# A nanobody against a Streptomycetaceae anti-sigma-factor antagonist

The starting design was a 114-residue nanobody that met its target, an anti-sigma-factor antagonist from Streptomycetaceae, with all three CDR loops and part of its framework. All structures and binding outcomes described here came from computation, and none was measured.

Target sequence: MKDEDLFRTRTVVSQDTASLSLEGELDIATAPLLLTAVGRSVRDHPQHLDLDVAALGFCDAAGVRALLQARRVCRAHGTEFRLTGVRPRFHRILAMLRVADLLAGQASPHGIPRVAVSPEPL

Starting nanobody: QVQLVESGGGLVQVGGSLRLSCVVSGSVSNIILIGWYRQAPGKRREMVADILGDEPPEYAGSVKGRFTISRDNAKKTSYLQMNNVKPEDTGVYYCRLLSLESYWGQGTQVTVSS

The two are predicted to dock like this:
Amino acid sequence: MKDEDLFRTRTVVSQDTASLSLEGELDIATAPLLLTAVGRSVRDHPQHLDLDVAALGFCDAAGVRALLQARRVCRAHGTEFRLTGVRPRFHRILAMLRVADLLAGQASPHGIPRVAVSPEPL
Amino acid sequence: QVQLVESGGGLVQVGGSLRLSCVVSGSVSNIILIGWYRQAPGKRREMVADILGDEPPEYAGSVKGRFTISRDNAKKTSYLQMNNVKPEDTGVYYCRLLSLESYWGQGTQVTVSS
Repeated sequence: MKDEDLFRTRTVVSQDTASLSLEGELDIATAPLLLTAVGRSVRDHPQHLDLDVAALGFCDAAGVRALLQARRVCRAHGTEFRLTGVRPRFHRILAMLRVADLLAGQASPHGIPRVAVSPEPL
Repeated sequence: QVQLVESGGGLVQVGGSLRLSCVVSGSVSNIILIGWYRQAPGKRREMVADILGDEPPEYAGSVKGRFTISRDNAKKTSYLQMNNVKPEDTGVYYCRLLSLESYWGQGTQVTVSS
């Protein structure tokens, strides 16, 4: 059941950008595959990581936590995290998980750290 | 503890019909999505049909017009009505539920004989 066949990544490096395209479903079983791919993609400190979710058909709260952790990994490497390809159905799933605004897209100019540190499942 | 148990699989002739059931046991609230997936030998698991919130069901193109997903909230049960089955419908069928976390059933085998 938990199966790498439910989640794949494809990486393309171009100039100062690593582009990571996701396919399938992101949940507790597949989150480690995402984080491994992100760690690999930022090892050479690209200026940007574009995480394309256009082919993700499913995401649960564990998947959201993995996306947030991917953003933290990028920050630790000096890499700008950008989420692209958010299709309407994916957005609806995030909205029903009550986290759509956590992935709404723009780098905020500050860490309001402590509230975010207790990232209660939503 | 949330558990999903599928039933209704088995052998069915090409062109025939079969109804799969998935019973949800345990306490679950705020069901966001209920769905059915399948996996044929040597292939990836694929979405067959699902219901997101109160929206109309969605179907994989290969089953549109032949399969119908439904749910009975009083019985905590999801159904997949499979009509006019084809050999390519052979596989293990899994039900799935999303609340905050996602849950899978154990799967039920469907074999379409020619």

Residues are numbered sequentially along each chain, without an antibody numbering scheme. CDR3 lay across target loops carrying the acidic E25, D27 and D60 and the aromatic F58. CDR2 faced a helical stretch, where the binder's D50 and E58 paired with target R89, and its E55 with target R92. In CDR1, I32 rested on target M96 and L97, while framework Y37 hydrogen-bonded to target E25.

Each mutant was built on the best design so far, called the template, and compared with it.

## CDR3 and the acidic loops

The first mutant combined two CDR3 replacements, R96Q and S102H. The binder's R96 had formed salt bridges with target E25 and D27 and leaned on F58, while its S102 had touched target F58 and hydrogen-bonded to D60. Against the target, the pair made for a worse predicted binder and was dropped. No reliable pose emerged. Glutamine lacks arginine's charge and histidine needs more room than serine, so either could have been responsible.

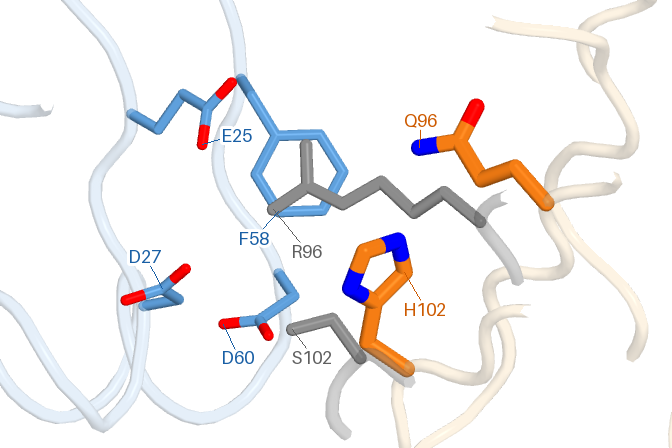
R96Q and S102H near target E25, D27, F58 and D60, with old side chains gray, new ones orange and target residues blue. Here and below, any dashes link polar atoms that lie close in one sampled model; a bond that most other predictions lack is treated as absent in the text.

## CDR2 beside the target's methionine

G53F put an aromatic ring at a CDR2 position where glycine had only grazed target M96. Relative to the template, it was predicted to be detrimental to binding and was set aside. The model could not place the mutant with confidence. Phenylalanine often pairs well with methionine, but here the rigid ring may have been too large.

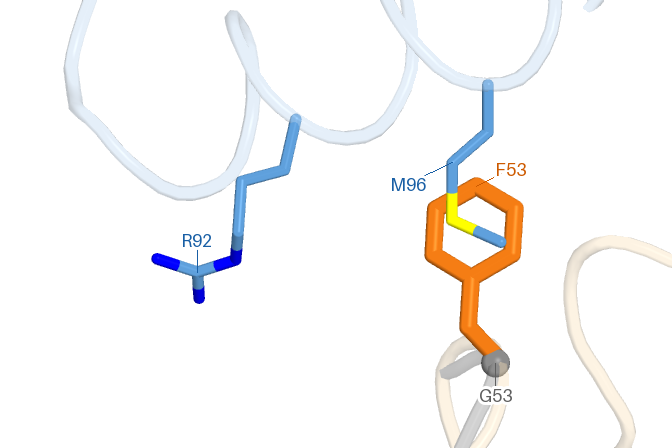
G53F overlaid on the template's pose, with target R92 and M96.

G53N gave the same glycine, at the margin of target M96, a small polar side chain. With it introduced, the computed affinity rose, and this mutant became the template. N53 now packed against target M96. Asparagine probably added contact without crowding, and it also tolerates some of the backbone conformations usually reserved for glycine.

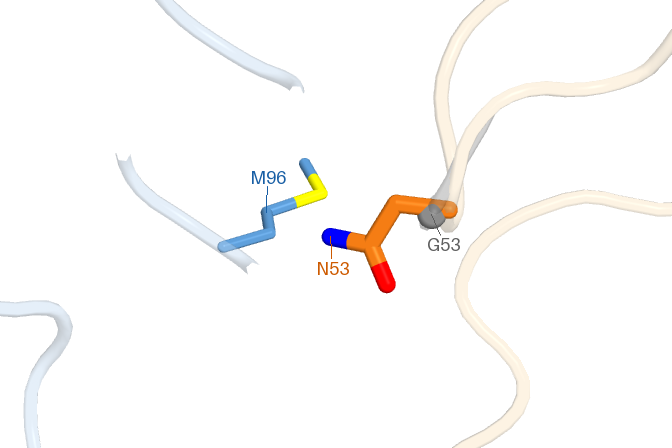
G53N beside target M96.

## Charged pairs and their neighbors

R96K kept the positive charge of the CDR3 arginine that bridged target E25 and D27 and touched F58. It made for a far worse binder in the prediction, and arginine stayed. The mutant had no dependable pose, but the result suggested that charge alone was insufficient. Arginine's broad guanidinium group can engage two carboxylates and lie against a ring, an arrangement that lysine's compact amine reproduces poorly.

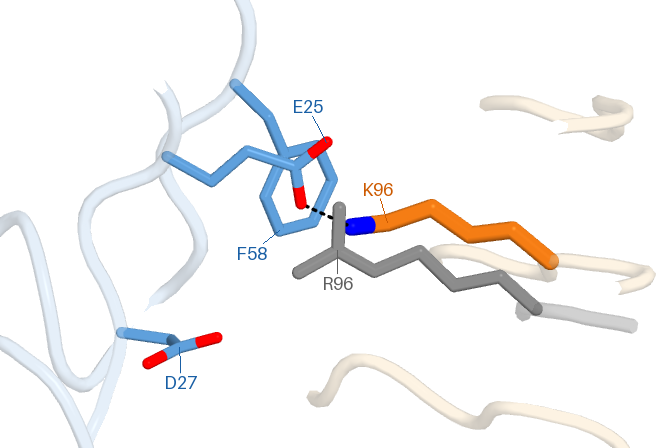
R96K with target E25, D27 and F58.

In CDR2, E55W substituted tryptophan for a glutamate that had lain against target R92 and formed a salt bridge with it. The replacement was predicted to be strongly detrimental to binding, and the template was kept. No convincing complex was obtained. In this sequence background, the ring apparently did not compensate for the lost ion pair, though the contacts did not show why.

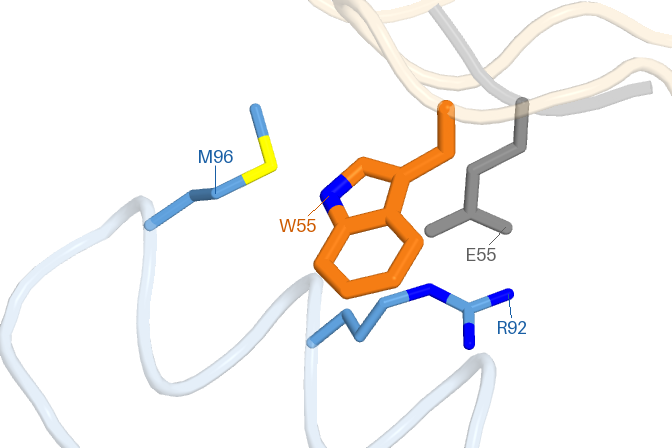
E55W with target R92 and M96.

The next mutant carried N53Y and E58Q, both in CDR2. The binder's N53 had rested on target M96, and its E58 had packed and paired with target R89. With both introduced, the modelled affinity fell steeply, and neither was retained. The binding mode was left uncertain. Tyrosine brought back a ring where phenylalanine had fared poorly, and glutamine removed a complementary charge, but their effects could not be separated.

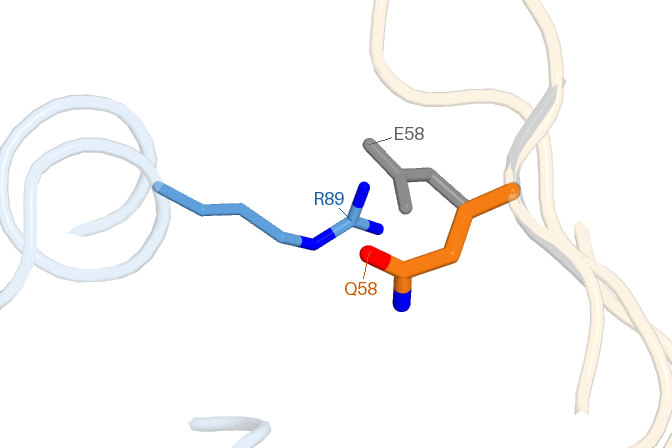
E58Q overlaid on the template's pose, with target R89.

D50K reversed the charge of the other CDR2 partner of target R89, an aspartate held in a salt bridge. Against the target, it made for a much poorer predicted binder and was discarded. Although no trustworthy pose was available, repulsion offered a simple explanation, since a longer, positive side chain would now face the arginine.

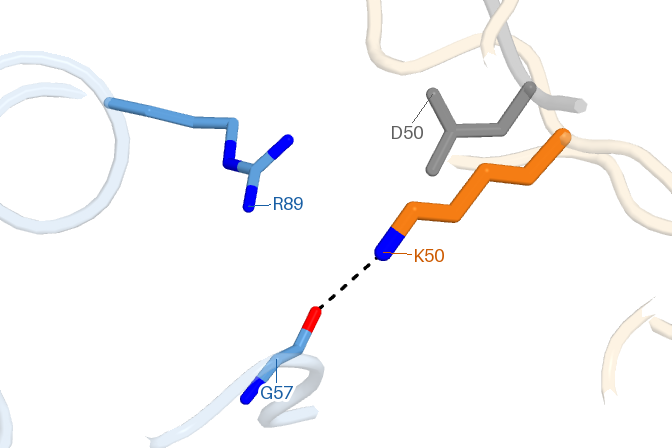
D50K with target G57 and R89.

## The CDR3 serine and the CDR1 contact

S102A removed the hydroxyl from the CDR3 serine that touched target F58 and D60 and hydrogen-bonded to the latter. It was predicted to harm binding severely, so serine remained. The mutant could not be positioned reliably. Because alanine adds no bulk, the likeliest cause was the loss of a hydrogen-bond donor beside the target's carboxylate.

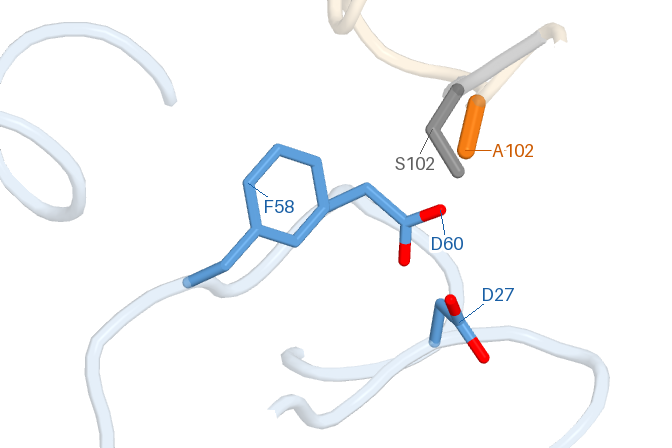
S102A overlaid on the template's pose, with target D27, F58 and D60.

S102Y offered a hydroxyl on a much larger side chain at the same contact with target F58 and D60. With it introduced, the computed affinity dropped sharply, and the template stood. Again there was no credible pose. Tyrosine holds its hydroxyl far from the backbone, so it probably overshot serine's position while crowding the site.

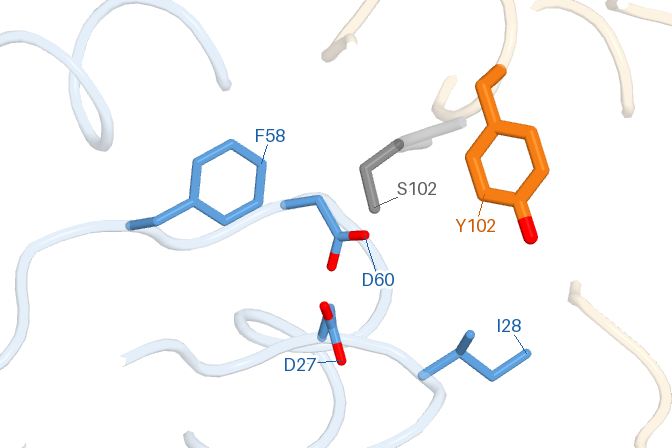
S102Y overlaid on the template's pose, with target D27, I28, F58 and D60.

In CDR1, L33I exchanged a leucine that had scarcely reached target F58 and R89 for its isomer. It made for a better predicted binder and was carried forward alongside N53. I33 packed against target F58 and I93. Contacts also appeared in CDR3, where the binder's L98 reached target L97 and its L100 reached target A100 and D101. Moving the side-chain branch closer to the backbone seemed to improve the hydrophobic fit, perhaps letting the whole interface settle differently.

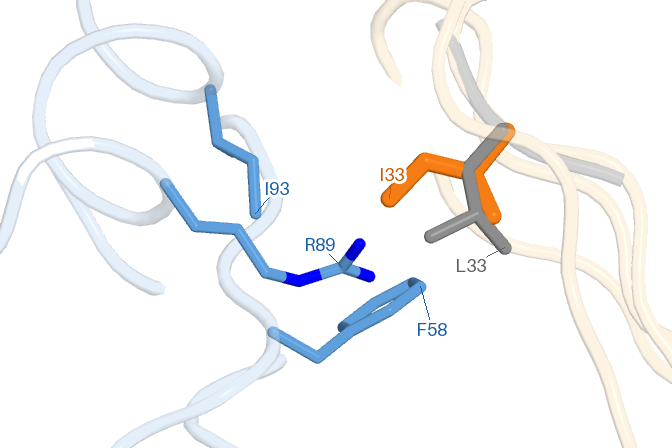
L33I with target F58, R89 and I93, the previous binder overlaid on the new pose.

S102T added a methyl group to the CDR3 serine, which still lay against target F58 and hydrogen-bonded to D60. Relative to the new template, it was predicted to be highly detrimental and was not adopted. No pose was well supported. Threonine keeps the hydroxyl, but its branch may have crowded the site or turned that group away. Together with the alanine and tyrosine mutants, this suggested a need for both a donor and a very small side chain.

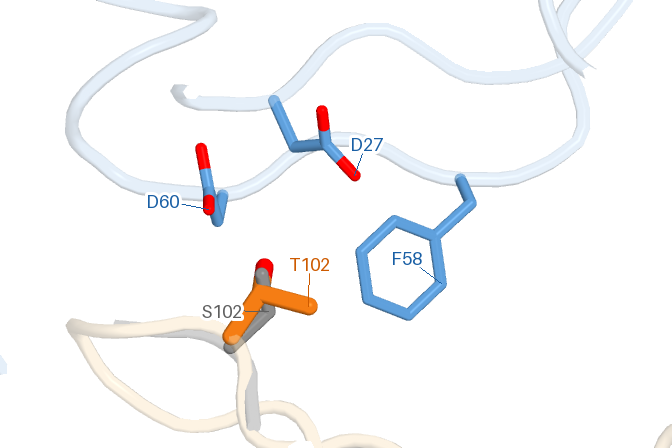
S102T overlaid on the template's pose, with target D27, F58 and D60.

## Nonpolar contacts and the helical face

L98P placed proline in CDR3, where leucine had packed against target F58, D60 and L97. With it introduced, the predicted affinity fell a long way, and leucine was retained. The model did not settle on a pose. Proline has less reach, lacks a backbone NH and restricts the chain, so it may have cost both packing and loop shape.

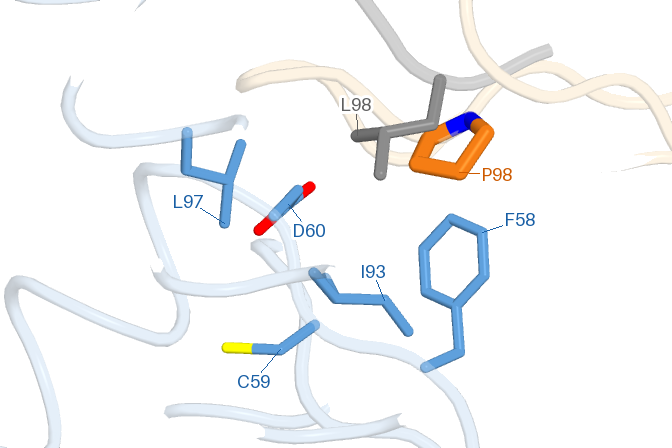
L98P overlaid on the template's pose, with target F58, C59, D60, I93 and L97.

Another mutant paired L52G in CDR2 with L100M in CDR3. The binder's L52 had rested on target I93. Its L100 had touched target A61, A100 and D101 and made a backbone-to-backbone hydrogen bond with A61. The combination made for a far weaker modelled binder and was abandoned. Its placement was unresolved. Glycine could have left a gap over target I93, but a contribution from the methionine could not be excluded.

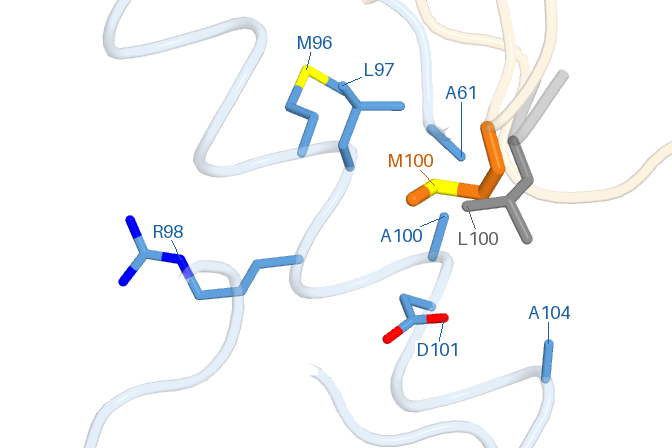
L100M overlaid on the template's pose, with target residues including A61, L97, A100 and D101.

L52F enlarged that same CDR2 leucine on target I93. It was predicted to be very damaging to binding, and the template was left unchanged. No confident geometry was found. The site may have suited a medium-sized aliphatic group, with too little room for a flat ring among the target's helical side chains.

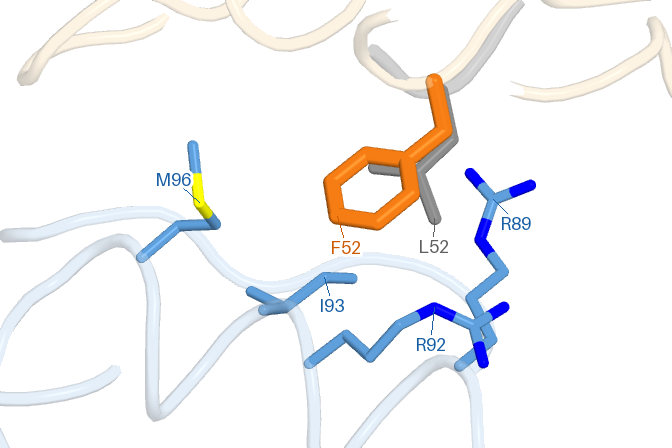
L52F with target R89, R92, I93 and M96.

E55W was then combined with L100G. The binder's E55 had still been paired with target R92, and its L100 had contacted target A61, A100 and D101. With both introduced, the computed affinity rose, and the double mutant became the template. W55 spread over target P88, R89 and R92, a plausible setting for an indole, which can stack on proline and arginine. G100 kept the backbone hydrogen bond to target A61 but gave up leucine's packing, and the binder's L98 lost touch with target L97.

E55W alone had been strongly unfavorable in the earlier prediction, so its effect appeared to depend on context. Trimming position 100 may have let the binder shift to accommodate the ring. However, I33 had also arrived in the meantime and L100G was never tried alone, so neither replacement could take the credit.

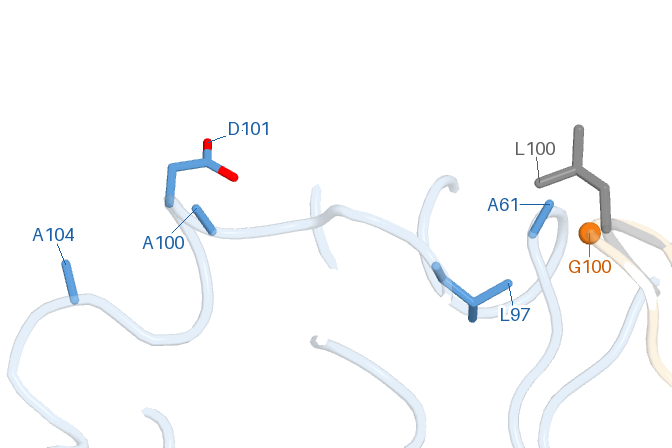
L100G with target A61, L97, A100, D101 and A104.

W55E and R96F together restored the CDR2 glutamate and put a ring in CDR3. The binder's W55 had covered target P88, R89 and R92, while its R96 had bridged target E25 and D27 and touched F58. The pair made for a far worse predicted binder and was rejected. No reliable complex resulted. Phenylalanine would leave two target carboxylates without their partner, in keeping with the other replacements of R96, although removing the tryptophan may also have mattered.

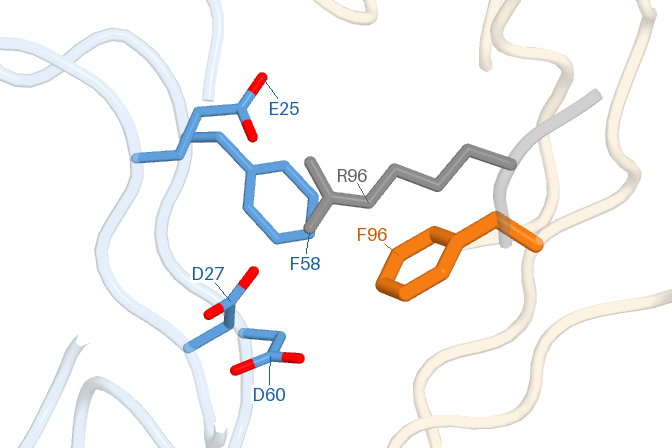
R96F with target E25, D27, F58 and D60.

## The interface as a whole

The best design carried L33I, G53N, E55W and L100G. It was predicted to bind far better than the starting nanobody, with moderate confidence in the modelled interface.

Final nanobody: QVQLVESGGGLVQVGGSLRLSCVVSGSVSNIIIIGWYRQAPGKRREMVADILNDWPPEYAGSVKGRFTISRDNAKKTSYLQMNNVKPEDTGVYYCRLLSGESYWGQGTQVTVSS

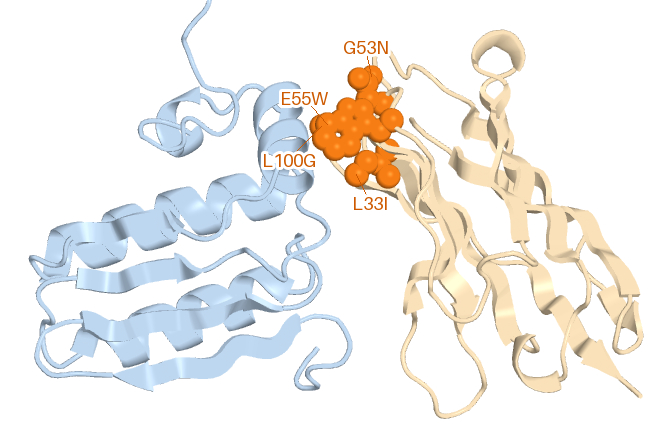
The final complex, with the target pale blue, the binder pale orange and side chains that differ from the start as orange spheres.

At the target's acidic loops, the predictions favored arginine at binder position 96 for target E25 and D27, and serine at 102 for target D60. Opposite target R89 they favored acidic residues, clearly at binder position 50 and more tentatively at 58. Around target F58 and I93 they favored aliphatic packing from the binder's I33, L52 and L98, with a compact asparagine at 53 against target M96. Tryptophan at 55 was favored only in the company of I33 and G100, the latter holding target A61 through its backbone. The binder's I32, Y37 and E101, which met target M96 and L97, E25, and R65 respectively, were never varied.

The predictions argued against rings at binder positions 52 and 53, a positive charge at 50 and proline at 98. They also disfavored even close substitutes at the main polar contacts, such as lysine for the binder's R96 or threonine for its S102.